Interviewer: What is the target, and where does the antibody sit?

Designer: It is an Sm domain-containing protein from TACK group archaea. The antibody Fv covers several strands and nearby loops, where hydrophobic side chains lie among charged ones. All structures and outcomes here are computed predictions, plausible but untested by experiment.

Interviewer: The target sequence is: MEMSKYSEQDDMTAKNPLSVIFKHVGSTITVVLKSGEKYTGILSKVDNYMNLLIDEAIEEYGDKTTRYGRVLIRGNNILYIQLNKL

The starting Fv is: VH: QVQLVQSGAEVKKPGSSVKVSCKASGYTSTDYYDSWVRQAPGQGLEWMGRIIPLFDDTNYAQKFQGRVTITADKSTSTAYMELSSLRSEDTAVYYCARNGYSELGGGKTEYWGQGTTVTVSS VL: QSVLTQPPSASGTPGQRVTISCSGSSSNFRRSRFNWYQQLPGTAPKLLIYDNNKRPRGVPDRFSGSKSGTSASLAISGLQSEDEADYYCAAQPGPLSPWVFGGGIKLTVL

Predicted starting complex, target first:
């Protein structure tokens, strides 16, 4: 029983960081911005420039927590994304 | 230098539909949303809904849910608002407004169309 | 459900400072961001104040905004005859949430 590491389309797309994020649509993710804000919420949509639409977003900045609901995060402001195991 | 130009005035019968267009010209960032706001004669401003064209993501005021459809054509930088089952109380000026996102707290950009008068009469 | 209440009218004389109020009906407005709009007869609304107290480019500094709890205020100093217009507050709980508009207030310059 060996899973081929070069299975077709999934292998090609799995080597692309954007394709990994696409697989997490519908899952809770955490996004940390270059400016220091941290957003946790449900990844609703993502585009080819890593712009994100996050549902039920909760912002943490310093010791403040703010519930924003739906937010749009620009890809160029992202420092990193924490993805949960599927 | 960004201008929002709306389609012309319309006279409609009750029960029909109207579709208003809003075309942006000039340079525009890709990260924007378009809102639709109406104003009945002698009345205040009323938010109808918005679209994020990048994601085709819409949000409608509860009052208009089921009667309003907001769409966008990114290739022509045009937003559309369609209101169905028109009644006399839908007589109003319909405005589109575009909001841009600003990085690092730069100035907010907000542009308004000239308005489109829709008259619903029997 | 949530309502922004503005008095229906206000007045002032040239040179005076006038404050226009906007009161939120719900504690939800405590977290909202407030905008102010000027509407001259026959024209589209013009943004005067965003994010409670910020002025877009081209808006004179005699217009200022503030927020206290669930309420917002627009102050106009050095009142001029061309300031006679309708003024609307608007509030948004989150960055993509629906806007809630106040009923508007007609400012008369005597």
């Amino acid at each position: 029983m060996e899973m081929s590491k070069y299975s077709e389309q999934d292998d090609m797309t799995a080597k692309n960081p954007l394709s990994v994020i696409f697989k997490h649509v519908g899952s809770t993710i955490t996004v940390v911005l270059k400016s220091g804000e941290k957003y946790t919420g449900i990844l609703s949509k993502v585009d080819n420039y890593m712009n994100l639409l996050i549902d039920e977003a909760i912002e943490e900045y310093g010791d403040k927590t703010t519930r924003y609901g739906r937010v749009l995060i620009r890809g160029n402001n992202i420092l990193y994304i924490q993805l949960n195991k599927l | 230098q960004v201008q929002l130009v709306q389609s012309g005035a319309e006279v409609k019968k009750p029960g029909s539909s109207v579709k208003v267009s809003c075309k942006a010209s000039g340079y525009t960032s890709t990260d924007y949303y378009d809102s639709w706001v109406r104003q009945a004669p002698g009345q205040g401003l009323e938010w109808m809904g918005r679209i994020i064209p990048l994601f085709d993501d819409t949000n409608y005021a509860q009052k208009f849910q089921g009667r309003v459809t907001i769409t966008a054509d990114k290739s022509t930088s045009t937003a559309y608002m369609e209101l169905s089952s028109l009644r006399s109380e839908d007589t109003a000026v319909y405005y589109c407004a575009r909001n841009g996102y600003s990085e690092l707290g730069g100035g907010k950009t907000e542009y308004w169309g000239q308005g489109t008068t829709v008259t619903v009469s029997s | 459900q949530s309502v922004l209440t503005q008095p229906p009218s206000a007045s002032g004389t040239p040179g005076q400072r006038v404050t226009i109020s906007c009161s939120g009906s719900s504690s939800n407005f405590r977290r909202s961001r407030f905008n102010w709009y000027q509407q001259l007869p026959g024209t589209a609304p013009k943004l005067l104040i965003y994010d409670n107290n910020k002025r877009p480019r081209g808006v004179p500094d005699r217009f200022s905004g503030s927020k206290s709890g669930t309420s917002a205020s627009l102050a106009i100093s050095g009142l001029q005859s061309e300031d006679e217009a309708d003024y609307y507050c608007a509030a948004q709980p989150g960055p993509l949430s629906p806007w809630v508009f106040g009923g508007g207030i007609k400012l008369t310059v005597l």

How do we refer to them?

Designer: Numbering runs sequentially along each chain. H: and L: mark the heavy and light chains, and target residues have no prefix. Each mutant is compared with the parent, the best design so far.

Interviewer: What does H:E103L do in CDR-H3?

Designer: H:Glu103 has no stable contact with the target. With leucine, predicted affinity rises, and this mutant becomes the parent. H:Leu103 rests against Tyr39 and Ile73, a hydrophobic patch that probably suits it better than a carboxylate.

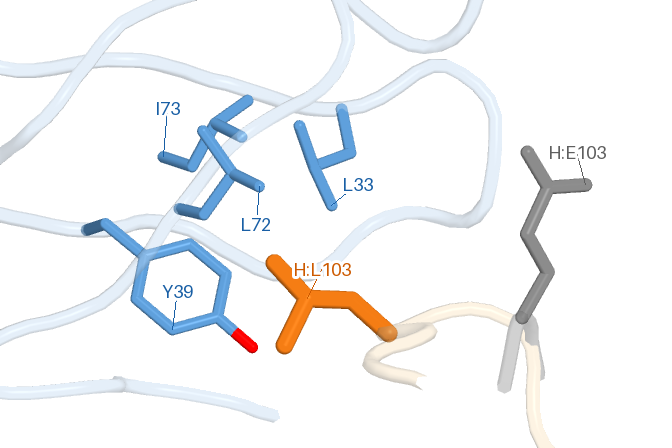
H:E103L near Tyr39 and Ile73, with the old side chain gray, the new one orange and target residues blue. Only one of the repeated predictions is pictured each time, with dashes for its possible hydrogen bonds; the text counts only contacts that most of the models share.

Interviewer: And H:Y101L/L:P93D?

Designer: H:Tyr101 in CDR-H3 lies against Leu72, while L:Pro93 in CDR-L3 grazes Arg67. Predicted affinity is about level, so the parent stays. Leucine keeps the Leu72 contact and aspartate finds no lasting partner, suggesting that the aromatic ring is dispensable.

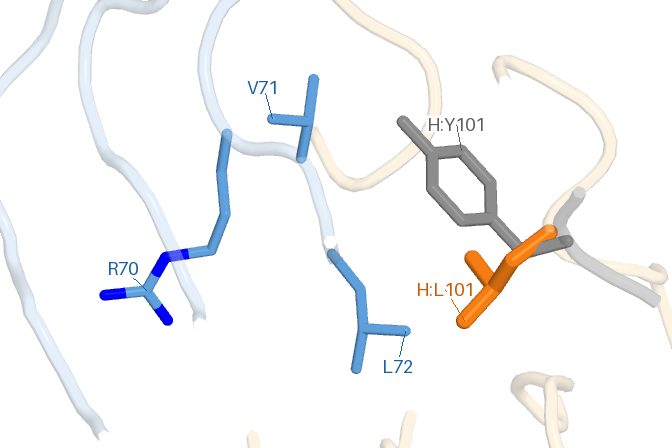
H:Y101L beside Arg70, Val71 and Leu72.

Interviewer: What about L:P95I?

Designer: This CDR-L3 proline sits against Tyr68. Predicted affinity falls sharply. The mutant cannot be placed reliably, so its contacts are unknown, but the loop may need proline's constrained backbone.

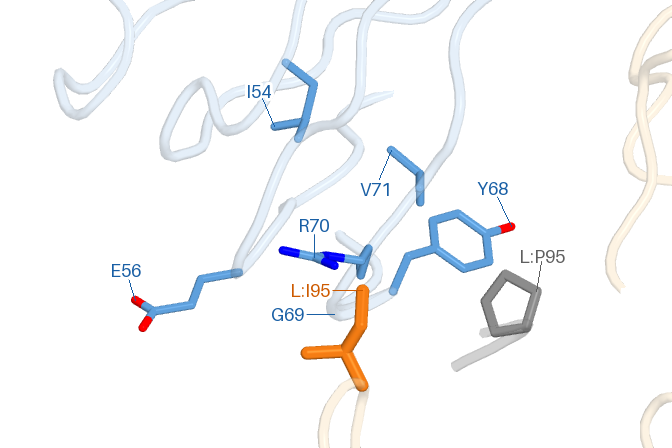
L:P95I overlaid on the parent's pose, near Tyr68 and Val71.

Interviewer: How does H:T30N/L:P93E compare?

Designer: H:Thr30 in CDR-H1 hydrogen-bonds to Arg74, and L:Pro93 only brushes Arg67. Predicted affinity rises, and both mutations are kept. Asparagine hardly reaches Arg74, glutamate has no regular partner, and H:Tyr101 gains a hydrogen bond to the Leu72 backbone. These contacts do not clearly explain the gain, and neither mutation can be credited alone.

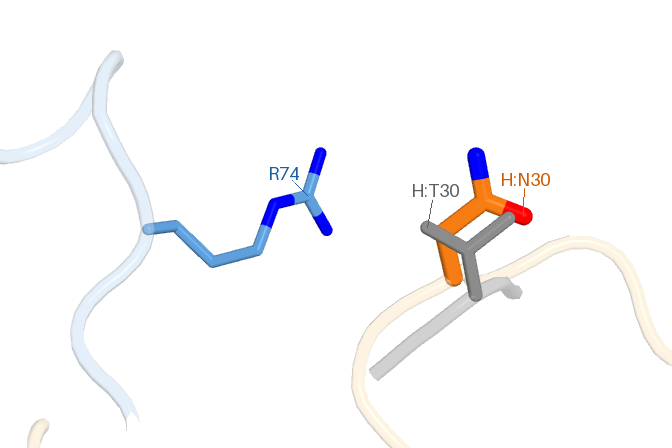
H:T30N beside Arg74.

Interviewer: What happens with H:S29Y/H:L54N?

Designer: H:Ser29 in CDR-H1 makes no consistent contact, while H:Leu54 in CDR-H2 leans on Asn51. There is a large fall in predicted affinity. Tyrosine stays unengaged, asparagine hydrogen-bonds to Asp47, and H:Tyr101 loses Val71. The new polar bond may not repay the loss of leucine's packing.

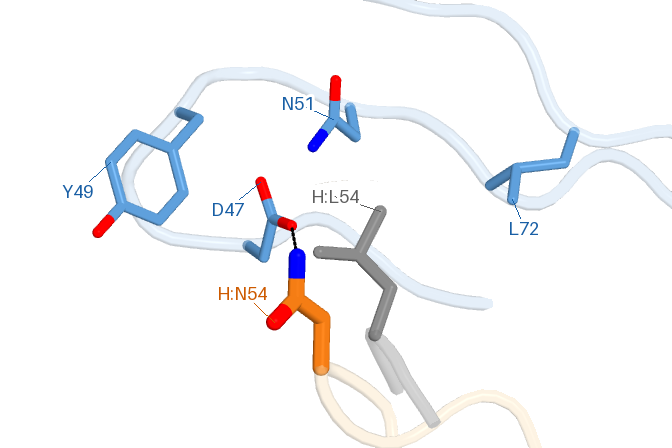
H:L54N among Asp47, Asn51 and Leu72.

Interviewer: And H:D31S/L:P95E?

Designer: H:Asp31 in CDR-H1 forms a salt bridge with Arg74, and L:Pro95 touches Tyr68 and Val71. Here predicted affinity falls. Serine still meets Arg74 but lacks the charge, and glutamate loses proline's contacts. Either loss could outweigh the contacts gained elsewhere, with Ile73 and the Arg67 backbone.

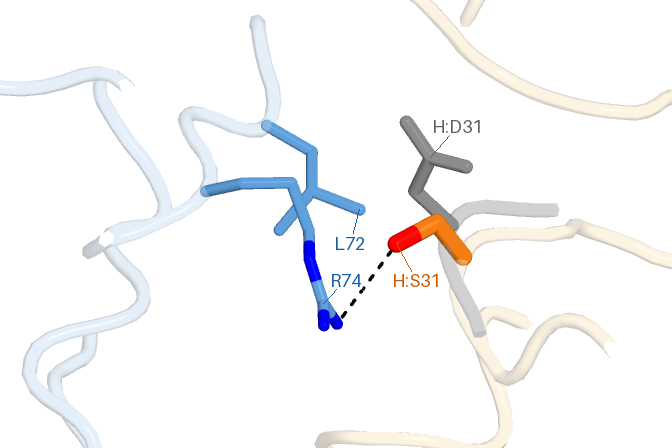
H:D31S near Leu72 and Arg74.

Interviewer: What of H:D31I/L:L96R?

Designer: H:Asp31 pairs with Arg74, and L:Leu96 in CDR-L3 lies across Arg70 and Val71. Predicted affinity falls steeply, and no dependable pose emerges. Removing an acid and adding a positive charge, both near target arginines, plausibly spoils the charge match.

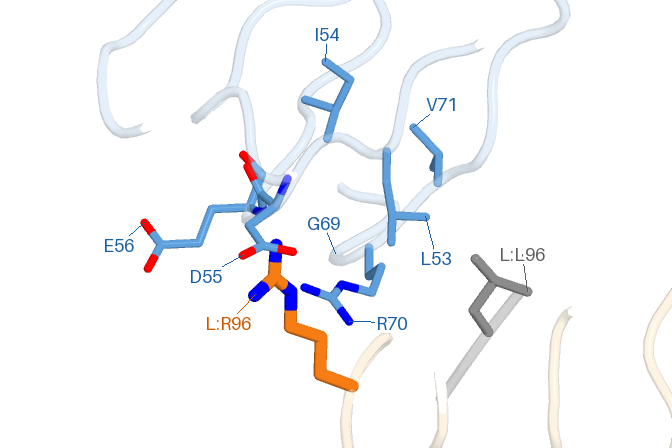
L:L96R overlaid on the parent's pose, near Arg70 and Val71.

Interviewer: How does H:D57Q/H:L104Q fare?

Designer: H:Asp57 in CDR-H2 forms salt bridges with Lys45 and Arg70 and touches Leu53. H:Leu104 in CDR-H3 skims Leu33, Ser35, Glu37 and Asn77. The pair brings a heavy fall in predicted affinity. H:Gln57 contacts Lys45 and Leu53 without either bridge, while H:Gln104 grazes Tyr39 and Tyr68. Lost charge pairing is a likely cause, though either mutation may contribute.

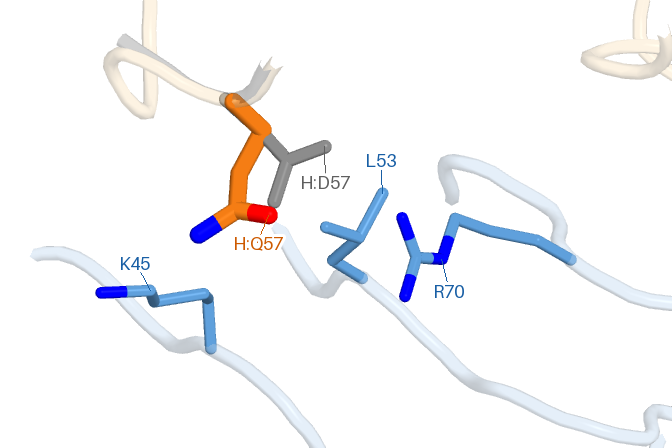
H:D57Q with Lys45, Leu53 and Arg70.

Interviewer: And H:Y101L/L:P95Y?

Designer: In this parent, H:Tyr101 contacts Val71 and Leu72 and hydrogen-bonds to the latter's backbone. L:Pro95 meets Tyr68 and Val71. Predicted affinity falls a long way. Leucine keeps only the Leu72 packing, and the new tyrosine lies on Gly69 and Arg70. Since H:Y101L is tolerated in the earlier pair, losing proline is the likelier cause.

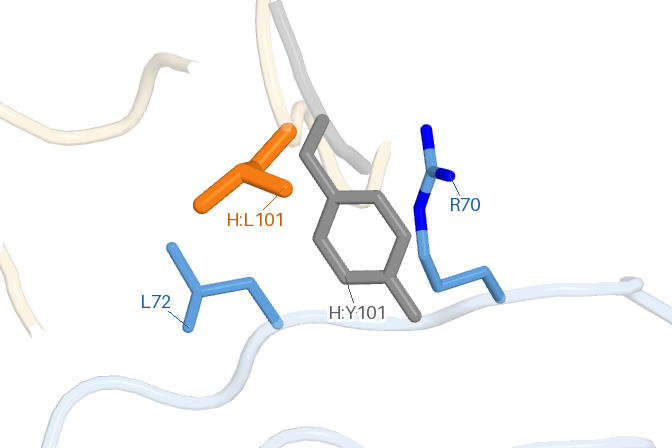
H:Y101L beside Arg70 and Leu72.

Interviewer: What does H:L54Y do?

Designer: It replaces the leucine against Asn51, and predicted affinity falls greatly. Tyrosine makes no stable contact, and H:Tyr101 loses its hydrogen bond to Leu72. Taken with the asparagine mutant, this suggests that the position prefers a medium-sized aliphatic side chain.

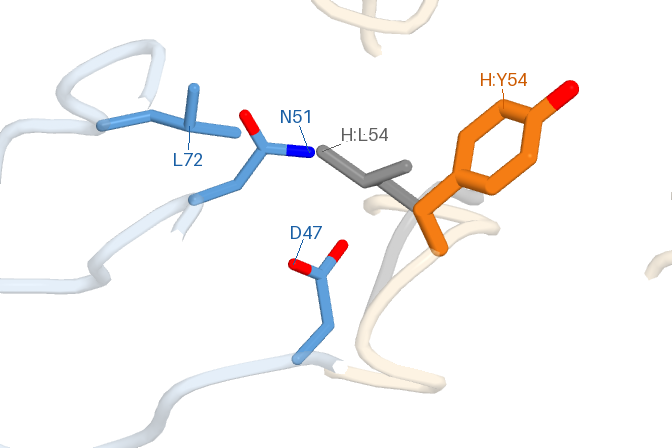
H:L54Y near Asp47, Asn51 and Leu72.

Interviewer: And L:S97G?

Designer: L:Ser97 in CDR-L3 has no persistent target contact. With glycine, predicted affinity falls. Glycine has no partner either, and H:Tyr101 loses Val71. Direct contacts offer no explanation, though glycine may loosen the loop.

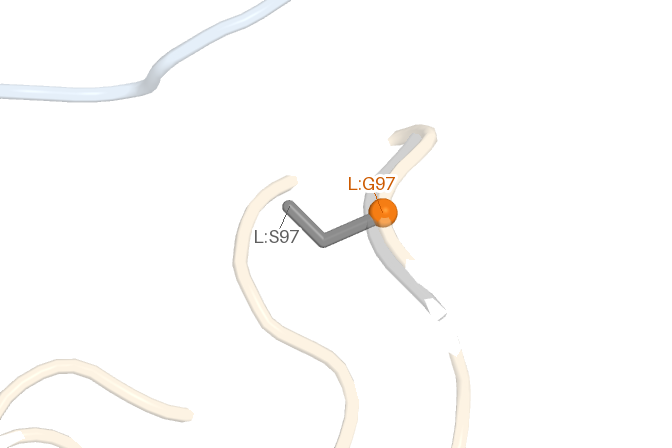
L:S97G, with no target residue close enough to draw.

Interviewer: What about H:D31L/H:D57Y?

Designer: H:Asp31 pairs with Arg74, and H:Asp57 with Lys45 and Arg70. Without them, predicted affinity falls sharply. The pose is too uncertain to read, but neither replacement can form a salt bridge, which probably matters beside these basic residues.

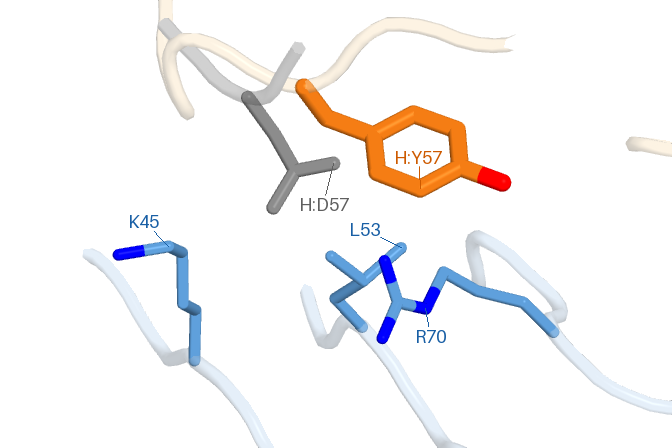
H:D57Y with Lys45, Leu53 and Arg70.

Interviewer: How does L:P95V compare?

Designer: It removes the proline resting on Tyr68 and Val71, and the fall in predicted affinity is large. Valine only brushes Tyr68. Similar size and hydrophobicity seem insufficient, which points to proline's ring shape or backbone constraint.

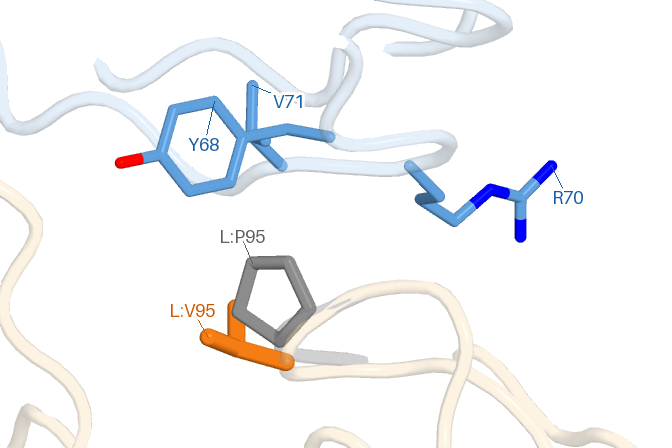
L:P95V near Tyr68, Arg70 and Val71.

Interviewer: What happens with H:I52L/H:Y101V?

Designer: H:Ile52 in CDR-H2 lightly touches Leu53 and Leu72, while H:Tyr101 has its Val71 and Leu72 contacts, including the hydrogen bond. Predicted affinity rises, making this the parent. H:Leu52 keeps the light contacts, and valine sits against Leu72. H:Asp57 gains packing with Arg70 but loses its Lys45 bridge. The surfaces may settle together better, though the two mutations' effects cannot be separated.

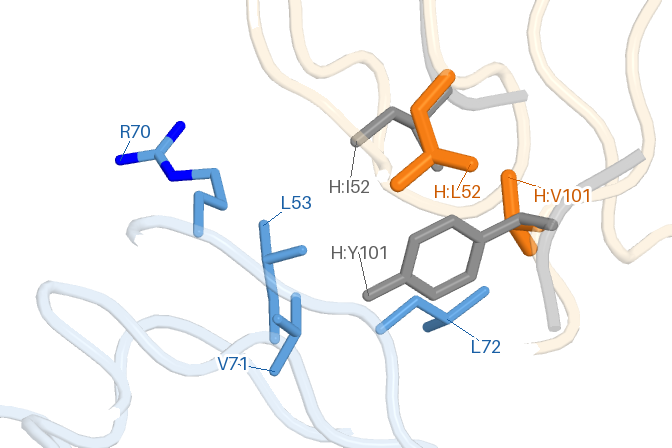
H:I52L/H:Y101V with Leu53, Arg70, Val71 and Leu72.

Interviewer: And L:L96H?

Designer: L:Leu96 lies against Arg70 and Val71. With histidine, predicted affinity falls steeply. It hydrogen-bonds to Asp55, the pose shifts, and contacts rearrange, with H:Phe55 losing its backbone hydrogen bond to Lys45. Like arginine, histidine seems a poor substitute for nonpolar packing here.

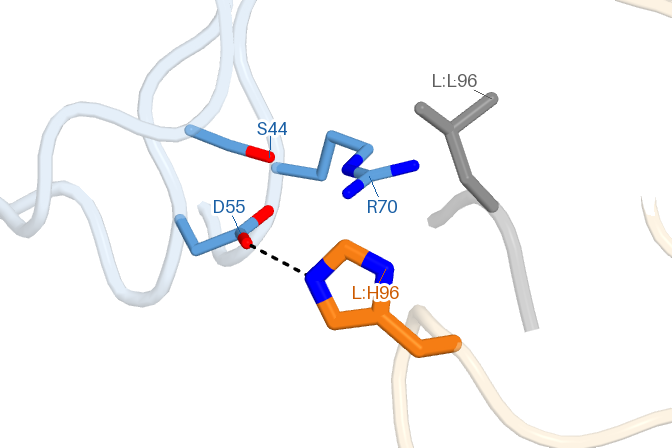
L:L96H near Ser44, Asp55 and Arg70, with the parent overlaid on the new pose.

Interviewer: Which design ranks best overall?

Designer: The one carrying H:T30N/H:I52L/H:Y101V/H:E103L/L:P93E, with predicted affinity far above the start and a confidently modelled interface. Its sequence is: VH: QVQLVQSGAEVKKPGSSVKVSCKASGYTSNDYYDSWVRQAPGQGLEWMGRILPLFDDTNYAQKFQGRVTITADKSTSTAYMELSSLRSEDTAVYYCARNGVSLLGGGKTEYWGQGTTVTVSS VL: QSVLTQPPSASGTPGQRVTISCSGSSSNFRRSRFNWYQQLPGTAPKLLIYDNNKRPRGVPDRFSGSKSGTSASLAISGLQSEDEADYYCAAQEGPLSPWVFGGGIKLTVL

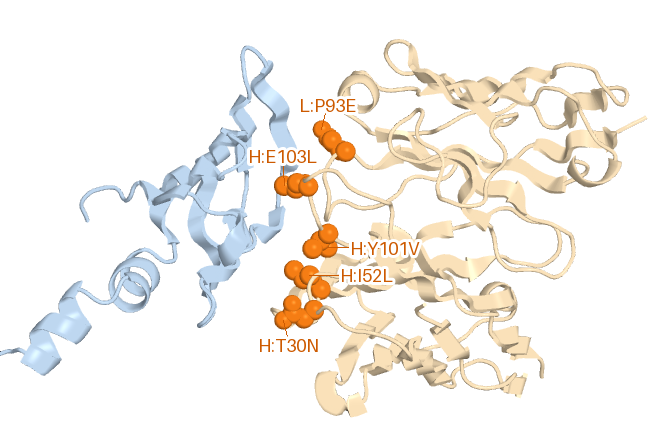
The final complex, with the target pale blue, the binder pale orange and side chains that differ from the start as orange spheres.

Interviewer: What does this target want from a binder?

Designer: The predictions favor hydrophobic packing on the strands, flanked by acids. H:Phe55, never varied, reaches broadly across Lys45 to Asp47, Asn51 to Leu53, and Leu72. Around it, they favor leucine at H:54 against Asn51, at H:103 against Tyr39 and at L:96 against Arg70 and Val71, with proline at L:95 against Tyr68. Valine suffices at H:101 for Leu72, at least alongside H:Leu52.

They also favor H:Asp57 facing Arg70 and H:Asp31 facing Arg74, though that evidence comes from double mutants. In the final model only H:Asp57 keeps a salt bridge, while Arg74 rests against H:Asp31 and hydrogen-bonds to H:Asn30.

The changes to avoid, by these predictions, are removing those acids, replacing L:Pro95, putting glycine at L:97, and trading the leucines at H:54 or L:96 for polar or bulkier residues, even when a new hydrogen bond forms.